Q: What chemical problem does this site on a cyanobacterial DUF4367 domain-containing protein pose?

A: A binder must cover greasy strand side chains while satisfying the polar and charged loops around them. The structures here are predicted, and the binding verdicts are computed from their interfaces, not measured.

Q: The target is: MAGNQLLKLGLIGLGMGNIVAGMPALAAPAPVFEPMIDELATSKFEIRLPTSIPADVELYPFSRPIHPGIHILTVGTTPECSGERCLAFNIVTIPEPNTWPTPEENRLTPLTPIVLGNGIQGYTAEARGFASVEWMQDGTLYILNYSTELLSFEDAIAMATSMAIEPPVSESQ

The 78-residue minibinder, our first parent sequence, is: RSKKRTIYLEMLGGDDGLKMGAIFFDDDGKVHYVQSSSDDLDEFLDFLKNKFGLDVDITLDDLSDDDDLWKKFDVNVN

The predicted pose of the binder on its target:
Amino acid sequence: MAGNQLLKLGLIGLGMGNIVAGMPALAAPAPVFEPMIDELATSKFEIRLPTSIPADVELYPFSRPIHPGIHILTVGTTPECSGERCLAFNIVTIPEPNTWPTPEENRLTPLTPIVLGNGIQGYTAEARGFASVEWMQDGTLYILNYSTELLSFEDAIAMATSMAIEPPVSESQ
Amino acid sequence: RSKKRTIYLEMLGGDDGLKMGAIFFDDDGKVHYVQSSSDDLDEFLDFLKNKFGLDVDITLDDLSDDDDLWKKFDVNVN
Repeated sequence: MAGNQLLKLGLIGLGMGNIVAGMPALAAPAPVFEPMIDELATSKFEIRLPTSIPADVELYPFSRPIHPGIHILTVGTTPECSGERCLAFNIVTIPEPNTWPTPEENRLTPLTPIVLGNGIQGYTAEARGFASVEWMQDGTLYILNYSTELLSFEDAIAMATSMAIEPPVSESQ
Repeated sequence: RSKKRTIYLEMLGGDDGLKMGAIFFDDDGKVHYVQSSSDDLDEFLDFLKNKFGLDVDITLDDLSDDDDLWKKFDVNVN
């Protein structure tokens, strides 16, 4: 009879045992971003980073363009990626986007609706060699453009989902 | 009356310019991020002109410079 109290408390407290109840201690950004975390955390943009990058190559995040109203984090396969052939992916952050999703008449690439793993409505677009996942969160538009030679669609969705689930870098301090 | 606007252009994805991107800001400060999966630069530039009034007069050589992933241009607005 006494053993049932411990089992009942354990079962009541856990849906599938240890499911995501410990979300606050989930995952840091992928290790490749560590040298720039402090700079990104002090950015006026709400930067979100994937927790893992399942590419088989060494990756180099480097100088992001600084534009009024847009942040671009570029991740290349060489230390100072300066051309199209070395781009693995980039992360675009737009705090004040125009109409989203972009109307069909204002795009050359069709959008396909998706739901991210956290239930956020997003869109995908495909092109030769590159694809994108885009979603809006708290008024900010996020776009993950990725090389389909390096990352699968499932990889990109997992990356985007981890970006959406984890707090912005500025809030992870 | 010529109006100018700054636009940022990039080619992504390969030797043929398989994905092109443009960034510009409208008069309200909102960001336009326009992408194309076409490998035809003239088609992309015509799209920017017809849909957004951006008169971009460039060639592929202007975009192939390896010093910058995003190329900045000041263009006339229709």

What does the binder swap Y33->F do?

A: Y33, on strand 3, rests against target I143 and hydrogen-bonds to target N145. Predicted binding is about the same. Phenylalanine keeps only the I143 contact, suggesting that the hydroxyl adds little.

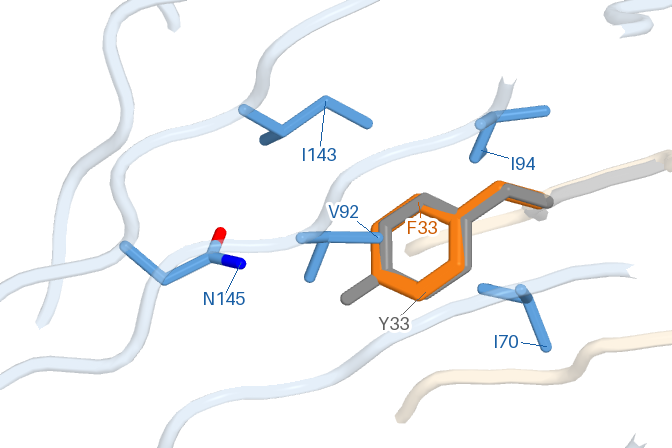
Y33->F near target I143 and N145, with the old side chain gray, the new one orange and target residues blue. Dashes in these pictures mark polar contacts in a single prediction; the text follows the consensus of the predictions, so the two can differ.

Q: And Q35->M, on the same strand?

A: Q35 also hydrogen-bonds to target N145. The modelled interaction holds steady. That bond goes, but a backbone bond to target T109 may compensate.

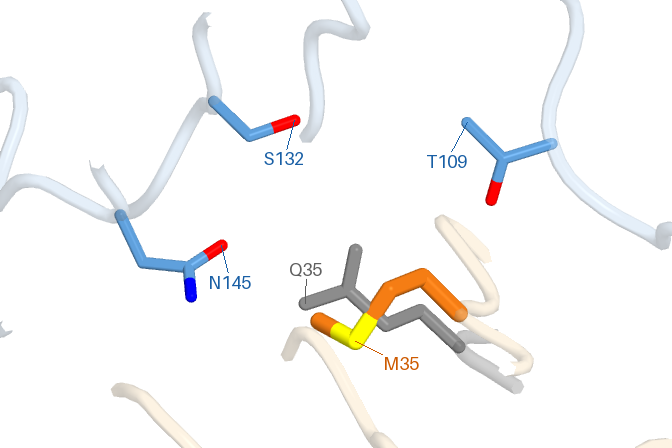
Q35->M beside target T109, S132 and N145.

Q: What about F47->H?

A: F47, in the binder's helix, lies against target loop residues N106, R107 and L108. The mutant is a comparable predicted binder. Histidine keeps those contacts and bonds to the N106 backbone, so either ring seems to serve in this parent sequence.

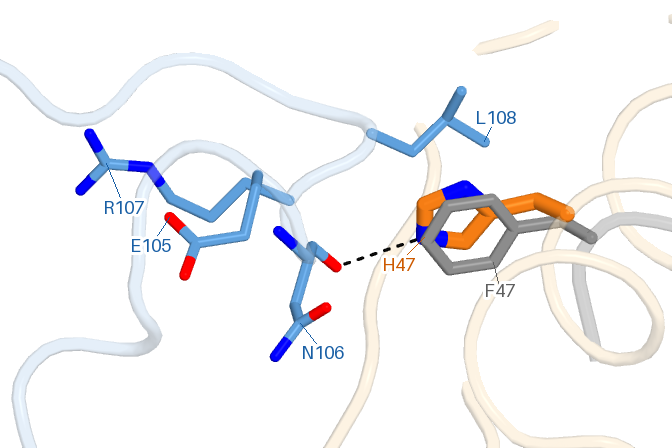
F47->H with target N106, R107 and L108.

Q: How does F25->L fare?

A: F25, on strand 2, touches target H67 and G69. Predicted binding hardly moves. Leucine retains H67 while binder V31 gains target I70, perhaps offsetting the lost ring.

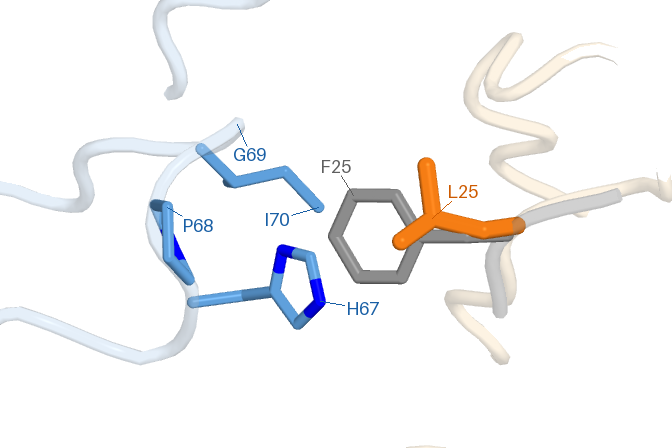
F25->L near target H67, G69 and I70.

Q: And K51->N?

A: K51, in the helix, only grazes target E105 and N106. The modelled interaction is essentially unchanged. Asparagine hydrogen-bonds to the E105 backbone, possibly just replacing a bond to water.

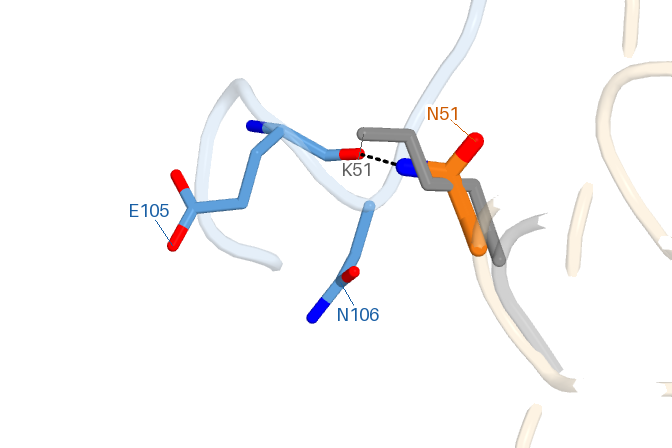
K51->N beside target E105 and N106.

Q: What happens with Y8->A?

A: Y8, on strand 1, leans on target H67. Predicted affinity stays about level. Alanine scarcely reaches target I66, but binder K72 now meets that residue, which may cushion the loss.

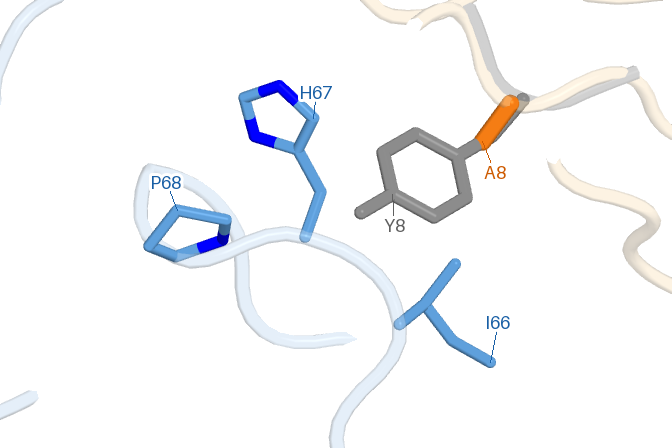
Y8->A with target I66, H67 and P68.

Q: And V31->A?

A: V31, on strand 3, touches target I94 and pairs backbones with target E96 and N98. This mutant is predicted to bind more tightly and becomes the parent sequence. Alanine gives up I94 but keeps the pairing. Binder F25 gains target I70, and binder Q35 trades its bond to target N145 for backbone pairing with target L108 and contact with T109. A smaller side chain may let the strand settle better.

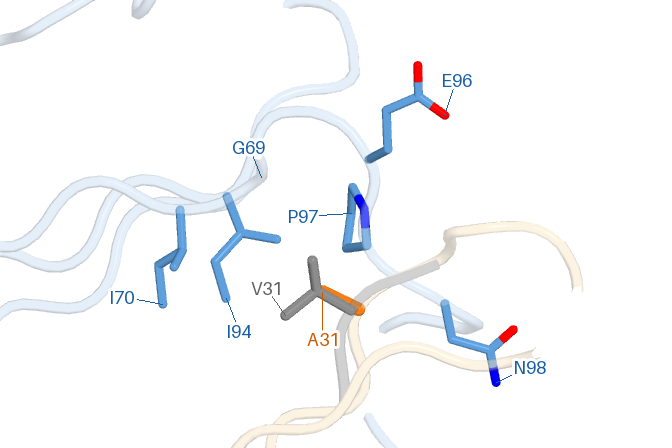
V31->A near target I94, E96 and N98.

Q: What does L12->A do?

A: L12, on strand 1, contacts target L87 and F130. Little changes in predicted binding. Alanine still reaches L87, and binder K19 gains contact with target N145, so leucine's full bulk appears dispensable.

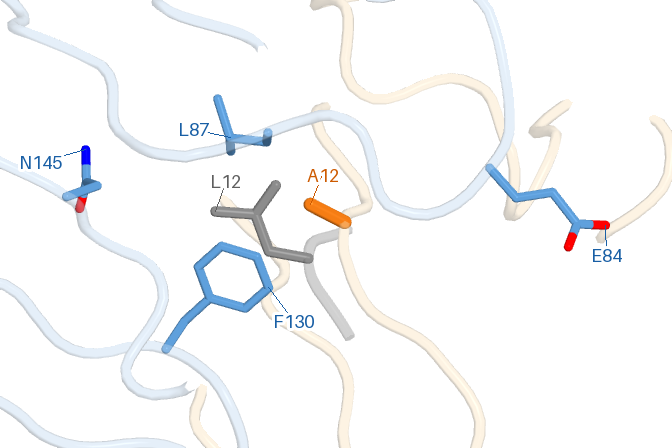
L12->A beside target L87 and F130.

Q: How about Q35->F?

A: Q35 now hydrogen-bonds to target E134, besides meeting L108 and T109. The modelled interaction gets weaker. Phenylalanine loses the E134 bond and the backbone pairing, merely brushing the target. Its rigid, nonpolar ring probably fits poorly here; flexible methionine is tolerated, though in the earlier parent sequence.

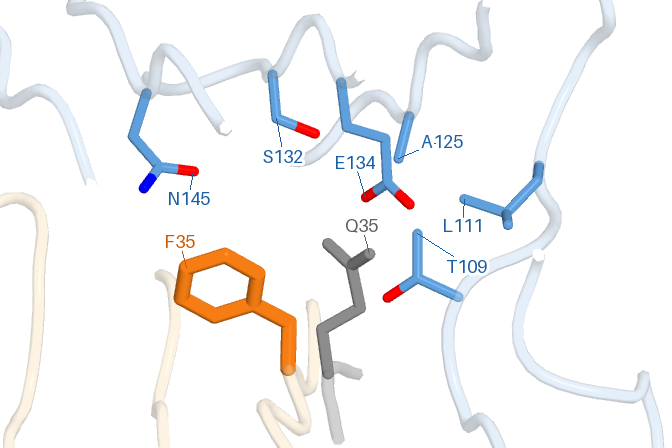
Q35->F with target T109, E134 and N145.

Q: And Y33->V?

A: Y33 still meets target I143 and bonds to target N145. The mutant is predicted to bind about as well. Valine, like phenylalanine, keeps I143, suggesting that hydrophobic contact matters more than the ring or hydroxyl.

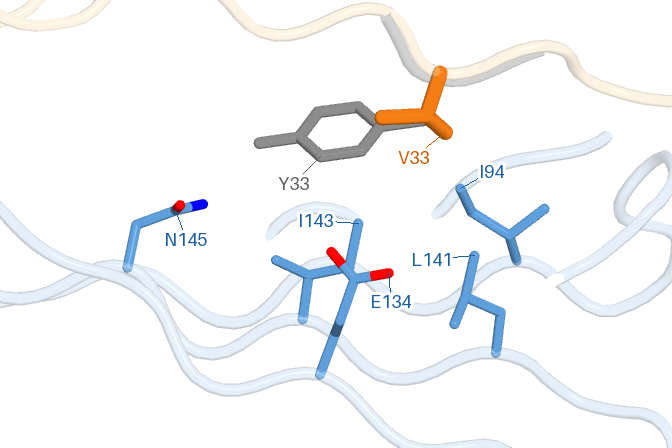
Y33->V near target L141, I143 and N145.

Q: What comes of L69->P?

A: L69, in a binder loop, sits against target G83 and L87. The result is a poorer predicted binder. Proline touches target S82 instead, and binder K30 loses its salt bridge to target E96. Proline's short reach and constrained backbone may shift the fit.

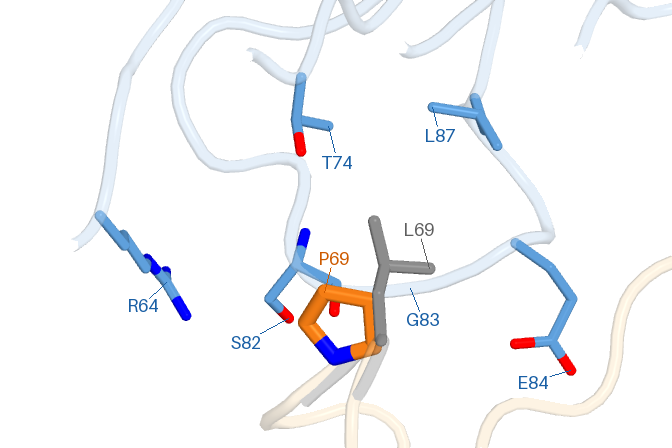
L69->P beside target S82, G83 and L87.

Q: And S37->Y?

A: S37, just past strand 3, touches target A127 and bonds through its backbone to target T109. Predicted binding is much the same. Tyrosine adds packing against target T109, A125 and E126 and hydrogen bonds to target S132. Losses elsewhere, including binder A31's pairing with target E96, may cancel the gain.

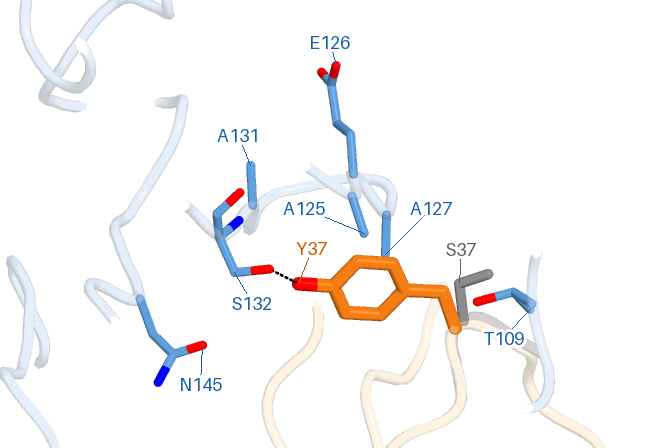
S37->Y with target T109, A125, A127 and S132.

Q: What about D68->L?

A: D68, in a loop, pairs backbones with target S82. The modelled interaction gets stronger, making this the parent sequence. Leucine only skims target S82 and E84, so its own contacts don't explain the gain. Removing a negative charge near E84 may help. Elsewhere, binder L12 gains target E84, and binder K19 gains target A131 and S132.

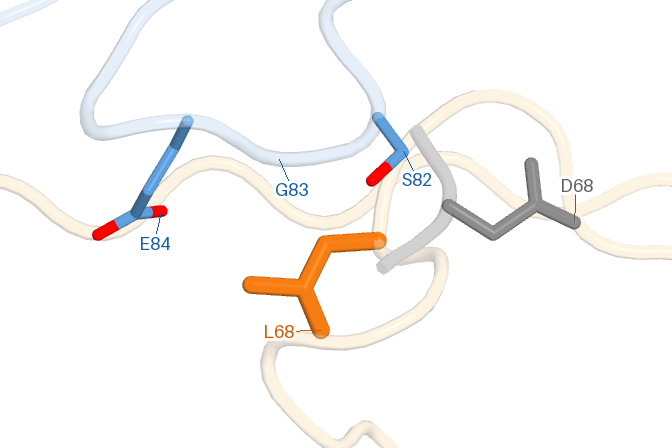
D68->L near target S82 and E84, with the old binder laid onto the new pose.

Q: What does F47->H do in this parent sequence?

A: F47 here lies against target N106 and L108. The mutant is predicted to bind more weakly. Histidine keeps both and again bonds to the N106 backbone, but binder Y33 loses its hold on target R107 and L141. The cost may be indirect, and a swap that is neutral in one background need not be in another.

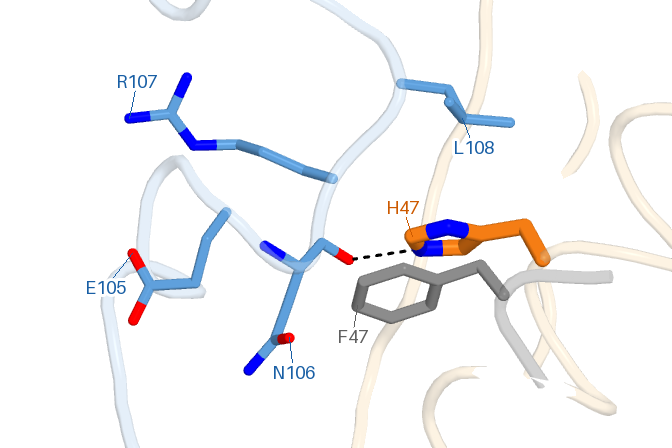
F47->H beside target N106, R107 and L108.

Q: And G13->S?

A: G13, on strand 1, bonds through its backbone to target E84. The modelled interaction gets far weaker. Serine keeps that bond and adds its own to E84, but binder K51 loses its links to target E105 and N106, and binder D65 its packing against target R85. Local contacts don't explain the drop; glycine may allow a backbone shape that serine strains.

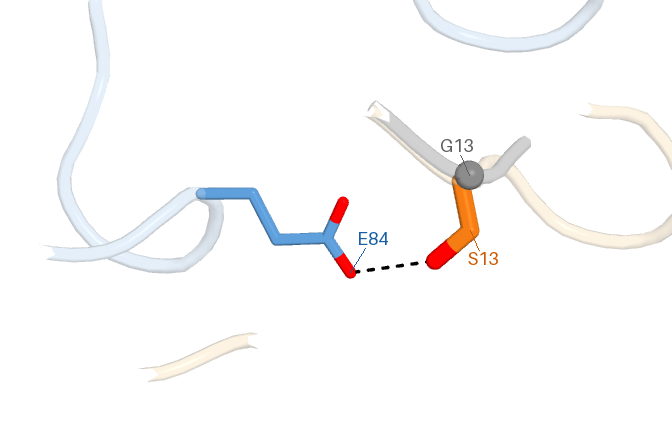
G13->S next to target E84.

Q: How does W70->V fare?

A: W70, in a loop, covers target strand residues I72 and V92. This is a much poorer predicted binder. Valine touches target I66 instead, while binder G13 loses its bond to target E84 and binder D16 its salt bridge to target R128. Valine is probably too small to span the hydrophobic patch.

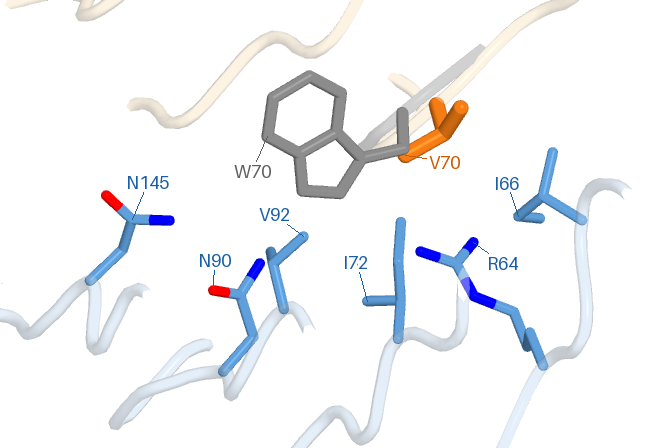
W70->V with target I66, I72 and V92.

Q: Which design comes out best overall?

A: V31->A/D68->L, which has a confidently modelled interface and is predicted to bind far more tightly than the start. Its sequence is: RSKKRTIYLEMLGGDDGLKMGAIFFDDDGKAHYVQSSSDDLDEFLDFLKNKFGLDVDITLDDLSDDDLLWKKFDVNVN

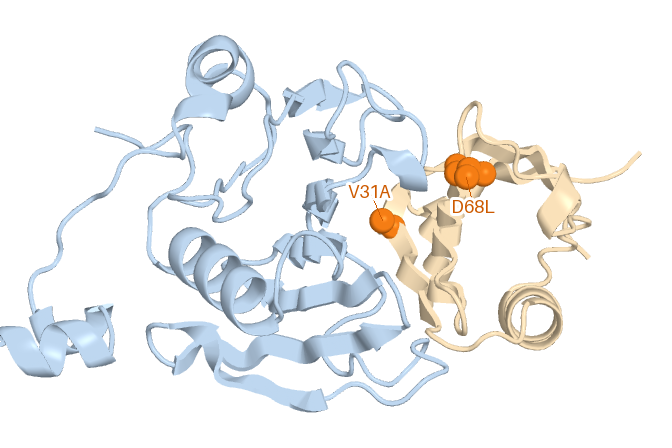
The final complex, with the target pale blue, the binder pale orange and the V31->A/D68->L side chains as orange spheres.

Q: So what does this target want from a binder?

A: The predictions favor a large hydrophobe at binder position 70 over target I72 and V92, leucine at 69 against target L87, and phenylalanine at 47 against target N106 and L108. On binder strand 3, they favor small alanine at 31 and glutamine at 35, whose backbones pair with the target's loop, and any of the tested hydrophobic side chains at 33 against target I143. They also prefer glycine at binder 13 and uncharged leucine over aspartate at 68, both near target E84.

In the binder, they argue against shrinking W70, proline at 69, serine at 13, phenylalanine at 35 and, in the final background, histidine at 47. Extra hydrogen bonds alone bring no predicted gain, so a swap is best judged by how the whole interface responds.